User: The target is a Spc25-like kinetochore protein from Zygoptera, the damselflies, and the stretch shown may be a single domain of it. Spc25 belongs to the Ndc80 complex, which helps attach chromosomes to spindle microtubules.
Target sequence: MMDFCVDIRKDFKAKLQSRIEFFHRCDAITQFMTIQIKNRRDMERLRQQVEDQKKVKESYLESNQLLKQKLKESNMKKENLLKEISDLKTQEQEVIKHRESRVAHVRYLWKSYILAIDFYKSRLNCHIELLDDLIIWSFTNLSVDSKKAFMVKLKNQDDRWSCTAMVPKLKNGDALMEMLKETNDIQGFLSTVRSRFKRIAKLKN
Starting binder, 78 residues: MKLLLKLFIILQSYEIYVLEQDEKLSSKETIKQAIKVTKNFQSALIKKDFDNEKEYEKVMNELQEAIEELEEILKKLK

A model of the two together, with the target as the first chain:
């Protein structure tokens, strides 16, 4: 009777111990599954972060390449503009030199004109005044009395010479004016008028 | 300008008439100076100063004729 009770008690403890081990094993499996689910979610997040960073990196590389290309193009434009500026400066210097040579020539020609005319004025005893289209030709040093005027007024229109006034009036003055108009011989006219004025200057003694 | 050129040519031709009229030949030095002045003026002219080449040649020939006339007068004064 007592040996039967001891056997029941041992069987109960063995079953209880087996249930505790089973419950402990289930708890361990549950914890392991929980960790694996977390690790899987963390790996998915990290994988997404890496992919997002890769896209951002690719965007930066593309933008950097575009900026390098723009910089290269800008440098080429700058070099081309500097070359154009250099060429324009060379052309400007050539134009300046040509203009300076032209100005020097015009100045020399003008001086040559003035000197030549002044030389003949003093040599031929004449004074010439220019008033638009009118030429006042005075014969100087014909008389000892420098107050006496001997002059003619001349016009040149369309390469035709005419005399509009004589001081003093000559006896045949109108005929001489008409002859100048007909022949256009200004040198002969001036020579004849000078000869007549020279006679008048002598006769007033 | 064109009037000044006309006056210069007139003065050169007129010189010959005045010398004949006064029965005086200017001194040799004065004629030498006239030749020098005319040659200097001739040398200052270039084709670019004229409207066309024919005008340039006409003026250059007129100046050259005046120089030759003055040179002949200078020759006769010896």
């Amino acid at each position: 009777m007592m040996d039967f009770c001891v056997d029941i008690r041992k069987d109960f403890k063995a079953k209880l111990q087996s249930r505790i081990e089973f419950f402990h094993r289930c708890d361990a499996i549950t914890q392991f599954m929980t960790i694996q689910i977390k690790n899987r979610r963390d790996m998915e997040r990290l994988r997404q972060q890496v992919e997002d960073q890769k896209k951002v990196k690719e965007s930066y590389l593309e933008s950097n390449q575009l900026l390098k290309q723009k910089l290269k193009e800008s440098n080429m434009k700058k070099e081309n503009l500097l070359k154009e500026i250099s060429d324009l400066k060379t052309q400007e210097q050539e134009v300046i030199k040509h203009r300076e040579s032209r100005v020097a020539h015009v100045r020399y020609l003008w001086k040559s004109y003035i000197l030549a005319i002044d030389f003949y004025k003093s040599r031929l005893n004449c004074h010439i005044e220019l008033l638009d289209d009118l030429i006042i030709w005075s014969f100087t040093n014909l008389s000892v009395d420098s107050k006496k005027a001997f002059m003619v007024k001349l016009k040149n229109q369309d390469d035709r010479w005419s005399c509009t006034a004589m001081v003093p009036k000559l006896k045949n003055g109108d005929a001489l004016m008409e002859m100048l108009k007909e022949t256009n011989d200004i040198q002969g006219f001036l020579s004849t008028v000078r000869s007549r004025f020279k006679r008048i200057a002598k006769l007033k003694n | 300008m064109k009037l000044l050129l006309k006056l210069f040519i007139i003065l050169q031709s007129y010189e010959i008439y005045v010398l004949e009229q006064d029965e005086k030949l200017s001194s040799k030095e004065t004629i030498k100076q006239a030749i020098k002045v005319t040659k200097n003026f001739q040398s200052a002219l270039i084709k670019k100063d004229f409207d066309n080449e024919k005008e340039y040649e006409k003026v250059m020939n007129e100046l050259q004729e005046a120089i030759e006339e003055l040179e002949e007068i200078l020759k006769k004064l010896k």
What does the binding site look like?

Advisor: It is largely greasy and aromatic, with polar edges. One target helix offers Tyr108, Tyr113, Ala116, Phe119, Tyr120 and Arg123; strands add Ile128, Leu130, Ile135 and Trp137; another helix brings Ile186, Gln187, Leu190 and Arg194. The binder's helix 1 lies across most of this, while helix 2 covers Phe119 and its neighbours. The structures and the verdicts on binding all come from computation; no experiment stands behind them.

User: Start in the middle of helix 1. True or false: with Ile10→Leu, the binder is predicted to bind less well than the reference, here the starting design.

Advisor: True; predicted binding is worse, so the reference stays. Ile10 sits against the target's Trp137, Trp161 and Ile186. The model gives Leu10 no dependable placement, so its contacts can't be read. Both side chains are greasy and equal in size, and the old contacts alone don't explain the drop.

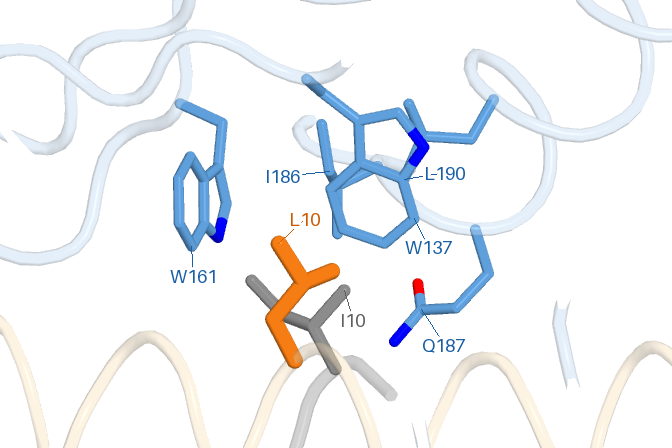
Ile10→Leu on binder helix 1, with target residues Trp137, Trp161, Ile186, Gln187 and Leu190; the old side chain is gray, the new one orange and the target blue. Dashes in these pictures mark polar contacts in a single prediction; the text follows the consensus of the predictions, so the two can differ.

User: Up, down or flat: where does Phe8→Asn, also on helix 1, take predicted binding?

Advisor: Down, and the replacement is dropped. Phe8 presses on the target's Ala116 and Tyr120. Asn8 can't be placed with confidence, but a small polar side chain probably makes a poor substitute for an aromatic ring on this greasy surface.

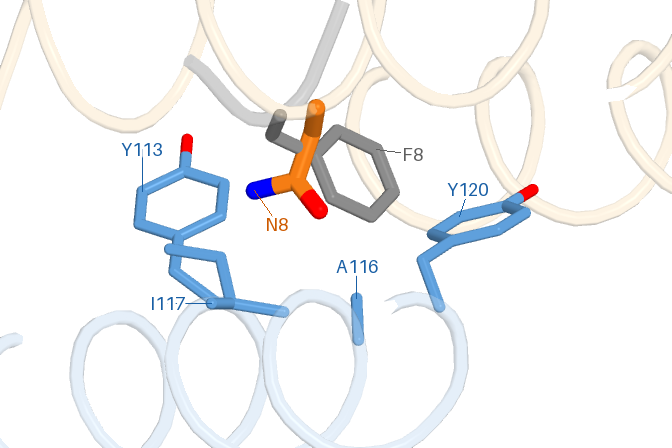
Phe8→Asn, with target residues Tyr113, Ala116, Ile117 and Tyr120.

User: Does Leu3→Ile, near the start of helix 1, leave predicted binding unchanged?

Advisor: No, it goes down, and Leu3 stays. In the reference, Leu3 touches the target's Ile135. The mutant's interface is too uncertain to show what Ile3 does. Since the two side chains are equally greasy, the contacts offer no clear reason.

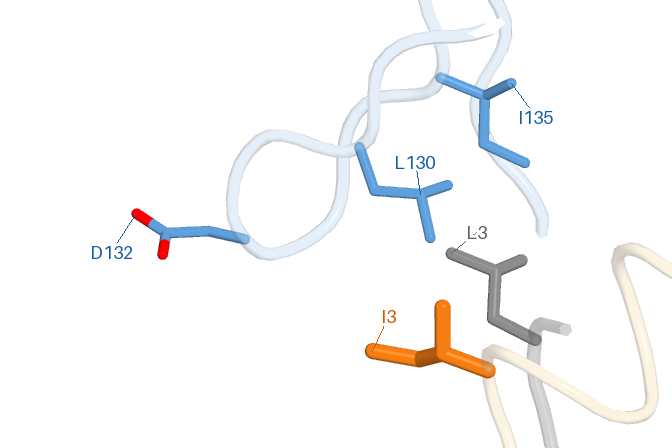
Leu3→Ile, with target residues Leu130, Asp132 and Ile135.

User: Next, a double mutant: Tyr17→Ala/Ala34→Asn, one replacement on helix 1 and one on helix 2. Is it predicted to strengthen or weaken binding?

Advisor: To weaken it, so neither replacement is kept. Tyr17 lies against the target's Gln187 and Ser191, and Ala34 against Phe119. No trustworthy new contacts emerge at either position. Losing a large ring at 17 and placing a polar group beside Phe119 could both hurt, but the pair can't be separated.

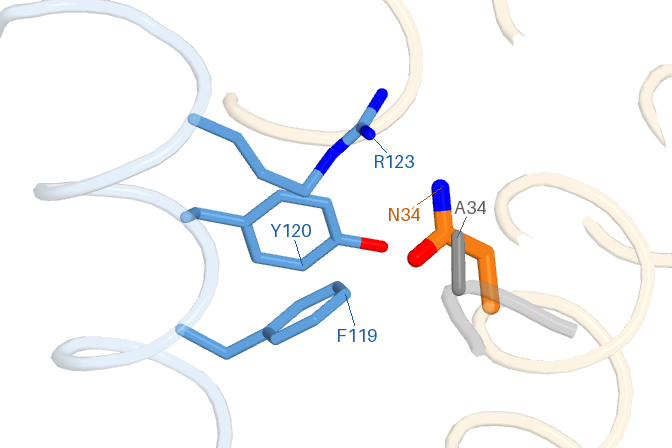
Ala34→Asn, with target residues Phe119, Tyr120 and Arg123.

User: True or false: with Leu5→Phe/Asp22→Ser, the binder is predicted to lose ground to the reference. Position 5 is on helix 1, position 22 in the loop after it.

Advisor: True; it is predicted to bind less well, and the reference stands. Leu5 has no steady contact with the target, whereas Asp22 forms salt bridges with Arg194 and Lys198. Ser22 carries no charge and can't form those, which may contribute, though the share due to Phe5 is unknown. The new interface is not resolved.

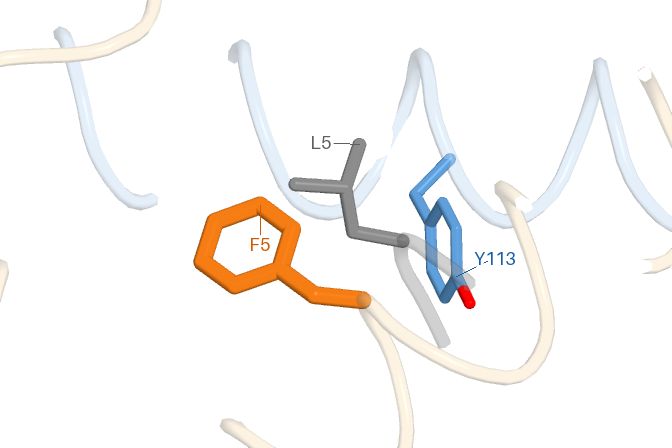
Leu5→Phe, with target residue Tyr113.

User: Up, down or flat for Leu4→Glu/Leu70→Met? The first is on helix 1, the second on helix 3.

Advisor: Up, by prediction, and both replacements are carried forward. Leu4 packs on the target's Tyr113; Glu4 rests on Leu130 instead. Nearby, Phe8 gains Tyr113, Ile10 gains Gln187 and Ser43 gains Tyr108. Position 70 has no steady target contact before or after. The added packing may account for the gain, but the two replacements were not tested apart.

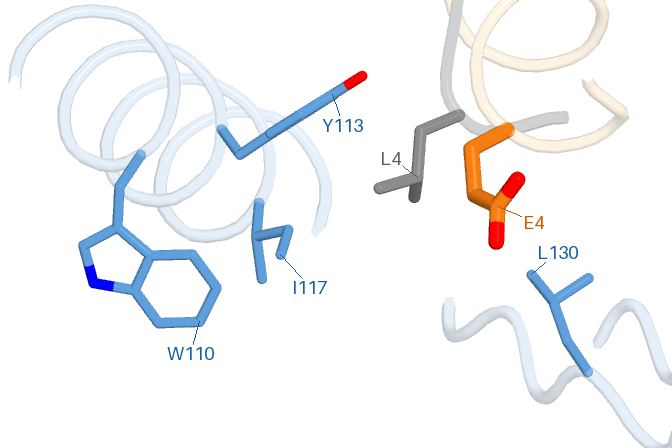
Leu4→Glu, with target residues Trp110, Tyr113, Ile117 and Leu130.

User: On that new reference, does Tyr14→Phe on helix 1 leave predicted binding unchanged?

Advisor: No, it falls sharply, and Tyr14 is retained. Tyr14 packs on the target's Trp137 and Leu190. Phe14 keeps the ring and loses only the hydroxyl, so that group may matter. Still, the reference shows no hydrogen bond from Tyr14 to the target, and the mutant's own contacts are unclear.

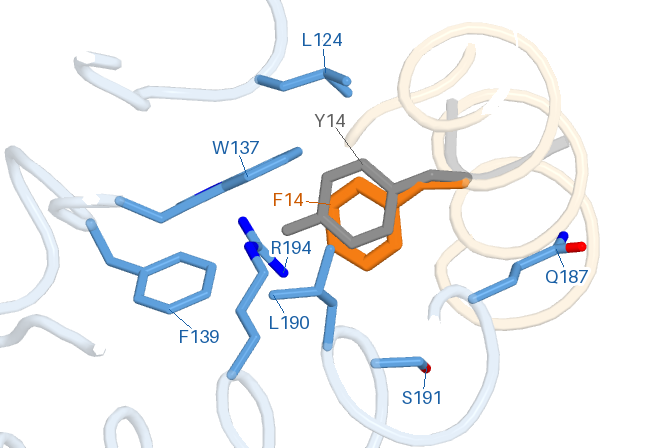
Tyr14→Phe, with target residues Leu124, Trp137, Phe139, Gln187, Leu190, Ser191 and Arg194.

User: Is Leu11→Met, one turn back along the helix, predicted to strengthen or weaken binding?

Advisor: To weaken it, by a large margin; Leu11 remains. It sits among the target's Tyr120, Ile128 and Trp137. Met is also greasy but more flexible, which may suit this spot less well. With no reliable placement for Met11, that is only a guess.

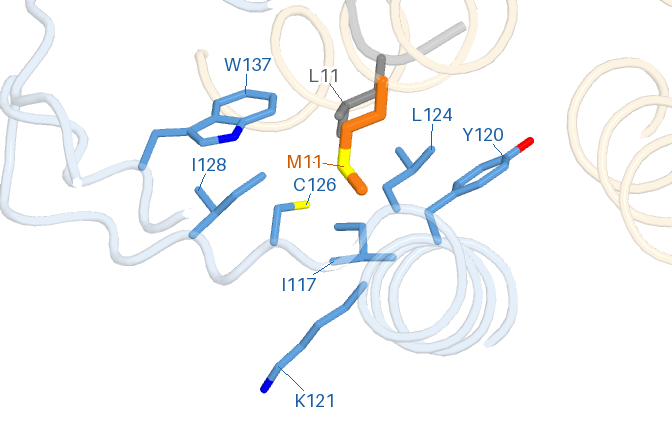
Leu11→Met, with target residues Ile117, Tyr120, Lys121, Leu124, Cys126, Ile128 and Trp137.

User: True or false: with Glu15→Tyr on helix 1, predicted binding no longer matches the reference's.

Advisor: False if that means a loss: binding is predicted to be far better, and Tyr15 joins the reference. Glu15 touches only the target's Leu124, while Tyr15 reaches Tyr120, Arg123 and Leu124. The larger aromatic surface probably helps. Leu3 also gains Leu130, and Glu4 gains Tyr113 through packing and a backbone hydrogen bond. These outweigh some losses, including Val18 on Arg194.

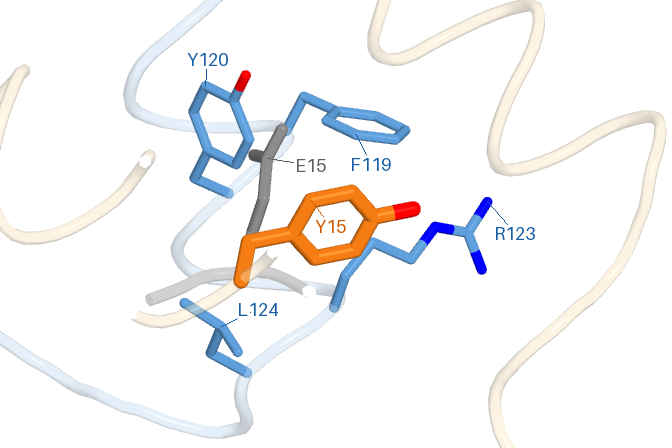
Glu15→Tyr, with target residues Phe119, Tyr120, Arg123 and Leu124.

User: Up, down or flat: what is predicted for Thr30→Tyr on helix 2?

Advisor: Down, so Thr30 stays. Thr30 packs on the target's Phe119 and Arg123, but Tyr30 keeps only Arg123. The bulkier side chain seems to fit less well here, even though it is aromatic.

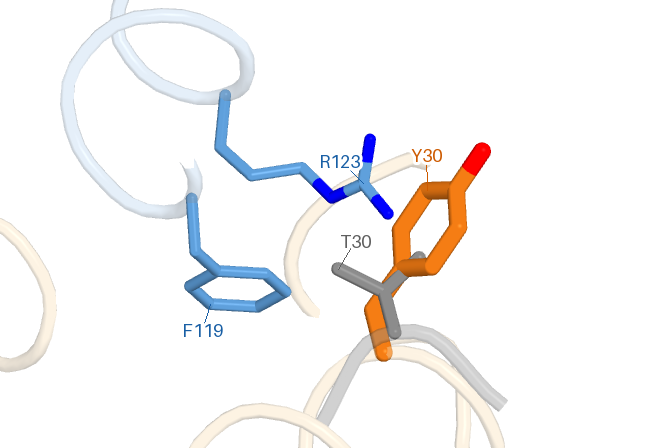
Thr30→Tyr, with target residues Phe119 and Arg123.

User: Try Ile10→Leu again, now beside Glu4, Tyr15 and Met70. Does it leave predicted binding unchanged?

Advisor: No, this time binding goes up, and Leu10 is carried forward. It keeps the contacts Ile10 has with the target's Trp137, Trp161 and Ile186. Elsewhere, Leu7 gains Ile117 and Ile135, and Ser13 gains a hydrogen bond to Gln187. Those additions may explain the gain; why the same replacement fails in the starting design is not clear, though the surroundings differ.

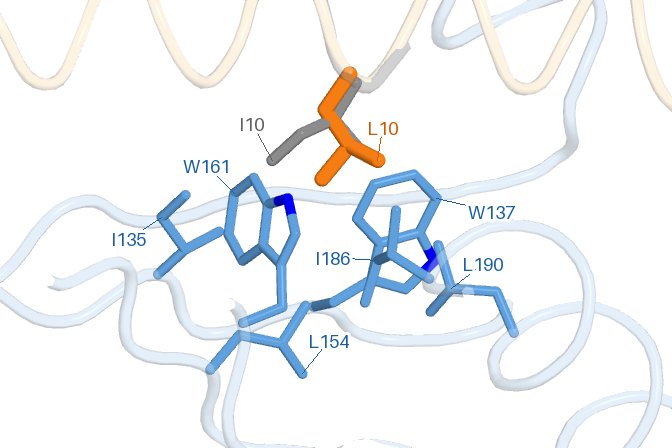
Ile10→Leu in the updated reference, with target residues Ile135, Trp137, Leu154, Trp161, Ile186 and Leu190.

User: Is Tyr17→Arg, further along helix 1, predicted to strengthen or weaken binding?

Advisor: To weaken it greatly, and Tyr17 is kept. Arg17 holds on to the target's Gln187 and adds a salt bridge with Asp185. Meanwhile, Tyr15 loses Arg123, although Leu25 picks it up. The new charge pair apparently doesn't make up for the lost aromatic ring.

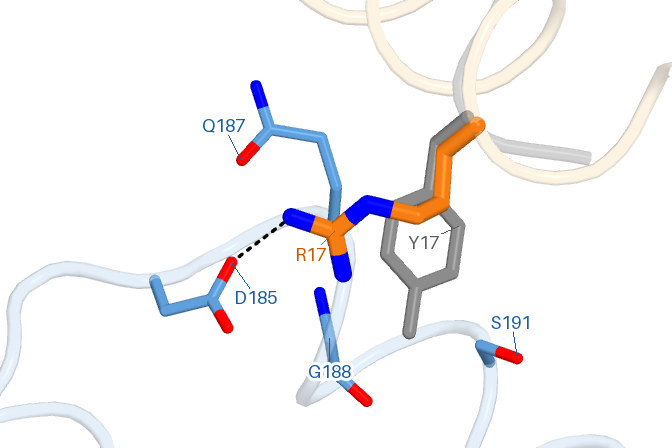
Tyr17→Arg, with target residues Asp185, Gln187, Gly188 and Ser191.

User: True or false: with Leu45→Tyr, in the loop after helix 2, the binder is predicted to bind less well than the reference.

Advisor: True, and much less well; Leu45 stays. Both side chains pack on the target's Leu109, so the local contact survives. The losses lie elsewhere: Phe8 lets go of Tyr113, and Val37 of Leu115 and Phe119. Tyr's extra bulk may disturb the fit.

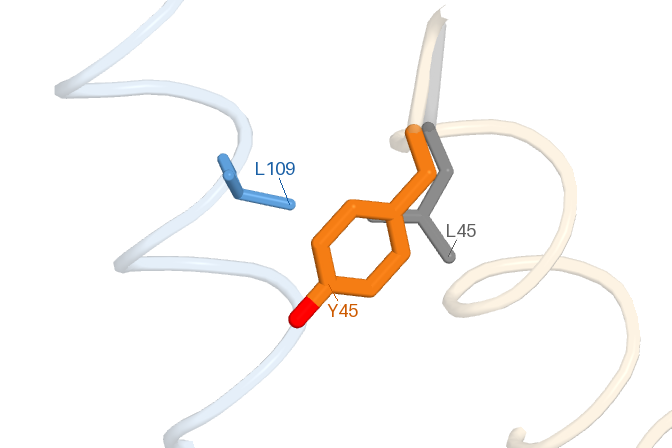
Leu45→Tyr, with target residue Leu109.

User: Up, down or flat for Val37→Gly on helix 2?

Advisor: Down in the prediction, so Val37 remains. It packs on the target's Leu115, Ala116 and Phe119; Gly37 has no steady contact. Gln33 also loses Phe119, and the hydrogen bonds from Thr38 to Tyr120 and Asn40 to Ser112 vanish. Gly has no side chain to fill the space, which probably matters.

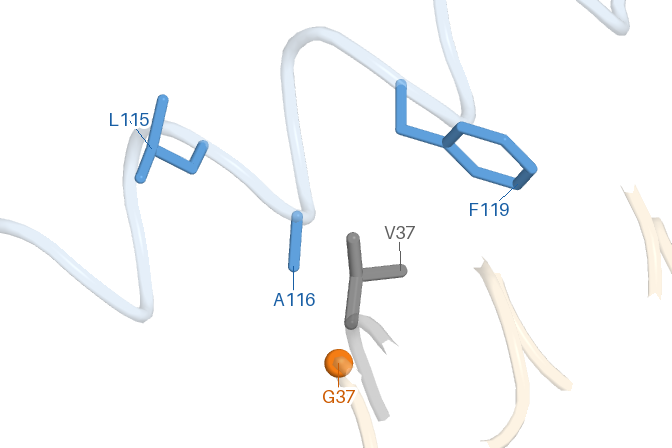
Val37→Gly, with target residues Leu115, Ala116 and Phe119.

User: Back at position 8, does Phe8→Trp leave predicted binding unchanged?

Advisor: No, it drops steeply, and Phe8 stays. Phe8 now packs on the target's Tyr113, Ala116, Ile117 and Tyr120; Trp8 keeps only the first two. Val37 loses Phe119, and the Thr38 and Asn40 hydrogen bonds go too. Trp is probably too large here.

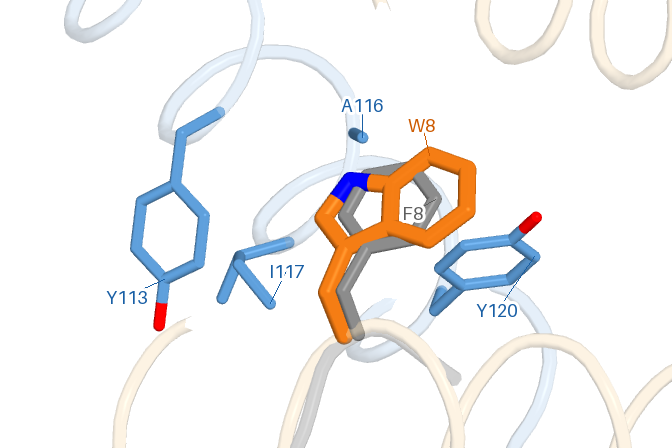
Phe8→Trp, with target residues Tyr113, Ala116, Ile117 and Tyr120.

User: Is Val37→Leu predicted to strengthen or weaken binding?

Advisor: Neither; predicted binding stays about the same, and the reference keeps Val37. Leu37 still packs on the target's Leu115, Ala116 and Phe119, though Asn40 loses its hydrogen bond to Ser112. Similar greasy contact probably explains the similar result.

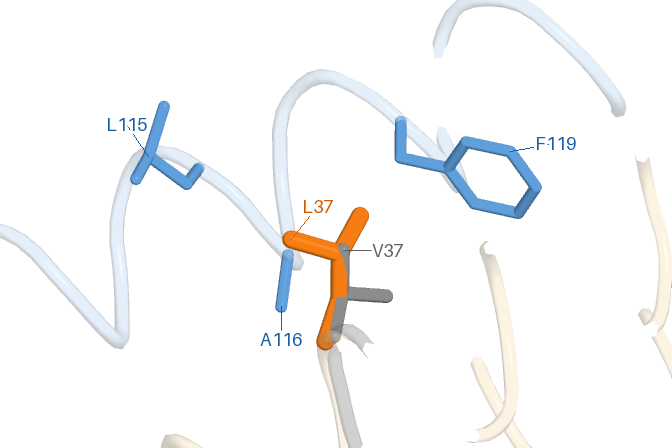
Val37→Leu, with target residues Leu115, Ala116 and Phe119.

User: Which design comes out best overall?

Advisor: The one combining Leu4→Glu, Leu70→Met, Glu15→Tyr and Ile10→Leu, with predicted binding far better than the starting design's.
Final binder: MKLELKLFILLQSYYIYVLEQDEKLSSKETIKQAIKVTKNFQSALIKKDFDNEKEYEKVMNELQEAIEEMEEILKKLK

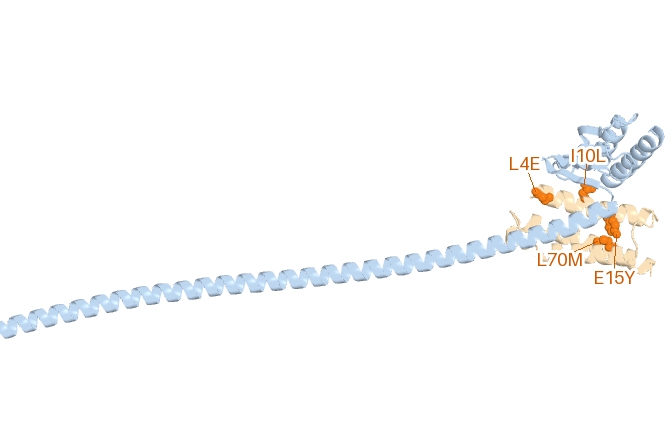
The whole final complex, target pale blue and binder pale orange, with Glu4, Leu10, Tyr15 and Met70 as orange spheres.

User: So what does this target want from a binder?

Advisor: The predictions favor a closely fitted greasy and aromatic face on helix 1. Position 8 wants Phe, since both small polar Asn and larger Trp lose. Leu is favored at 3 and 11, and Tyr at 14. Tyr at 15 gives the clearest single gain, across Tyr120, Arg123 and Leu124. At 17, Tyr beats Arg; Ala also loses there, but only alongside a change at 34. Leu at 10 helps only once the other changes are in place.

On helix 2, position 37 needs a greasy side chain, with Val and Leu about equal and Gly worse. Thr at 30 and Leu at 45 are favored over Tyr, so extra aromatic bulk is no general remedy. Glu at 4 looks useful, but it arrived with Met70, so its own share is unknown. Likewise, keeping Asp22 near Arg194 and Lys198 is sensible but not proven separately. Above all, the predictions warn against trading a well-packed ring for a new charge, or assuming that a similar side chain will fit equally well.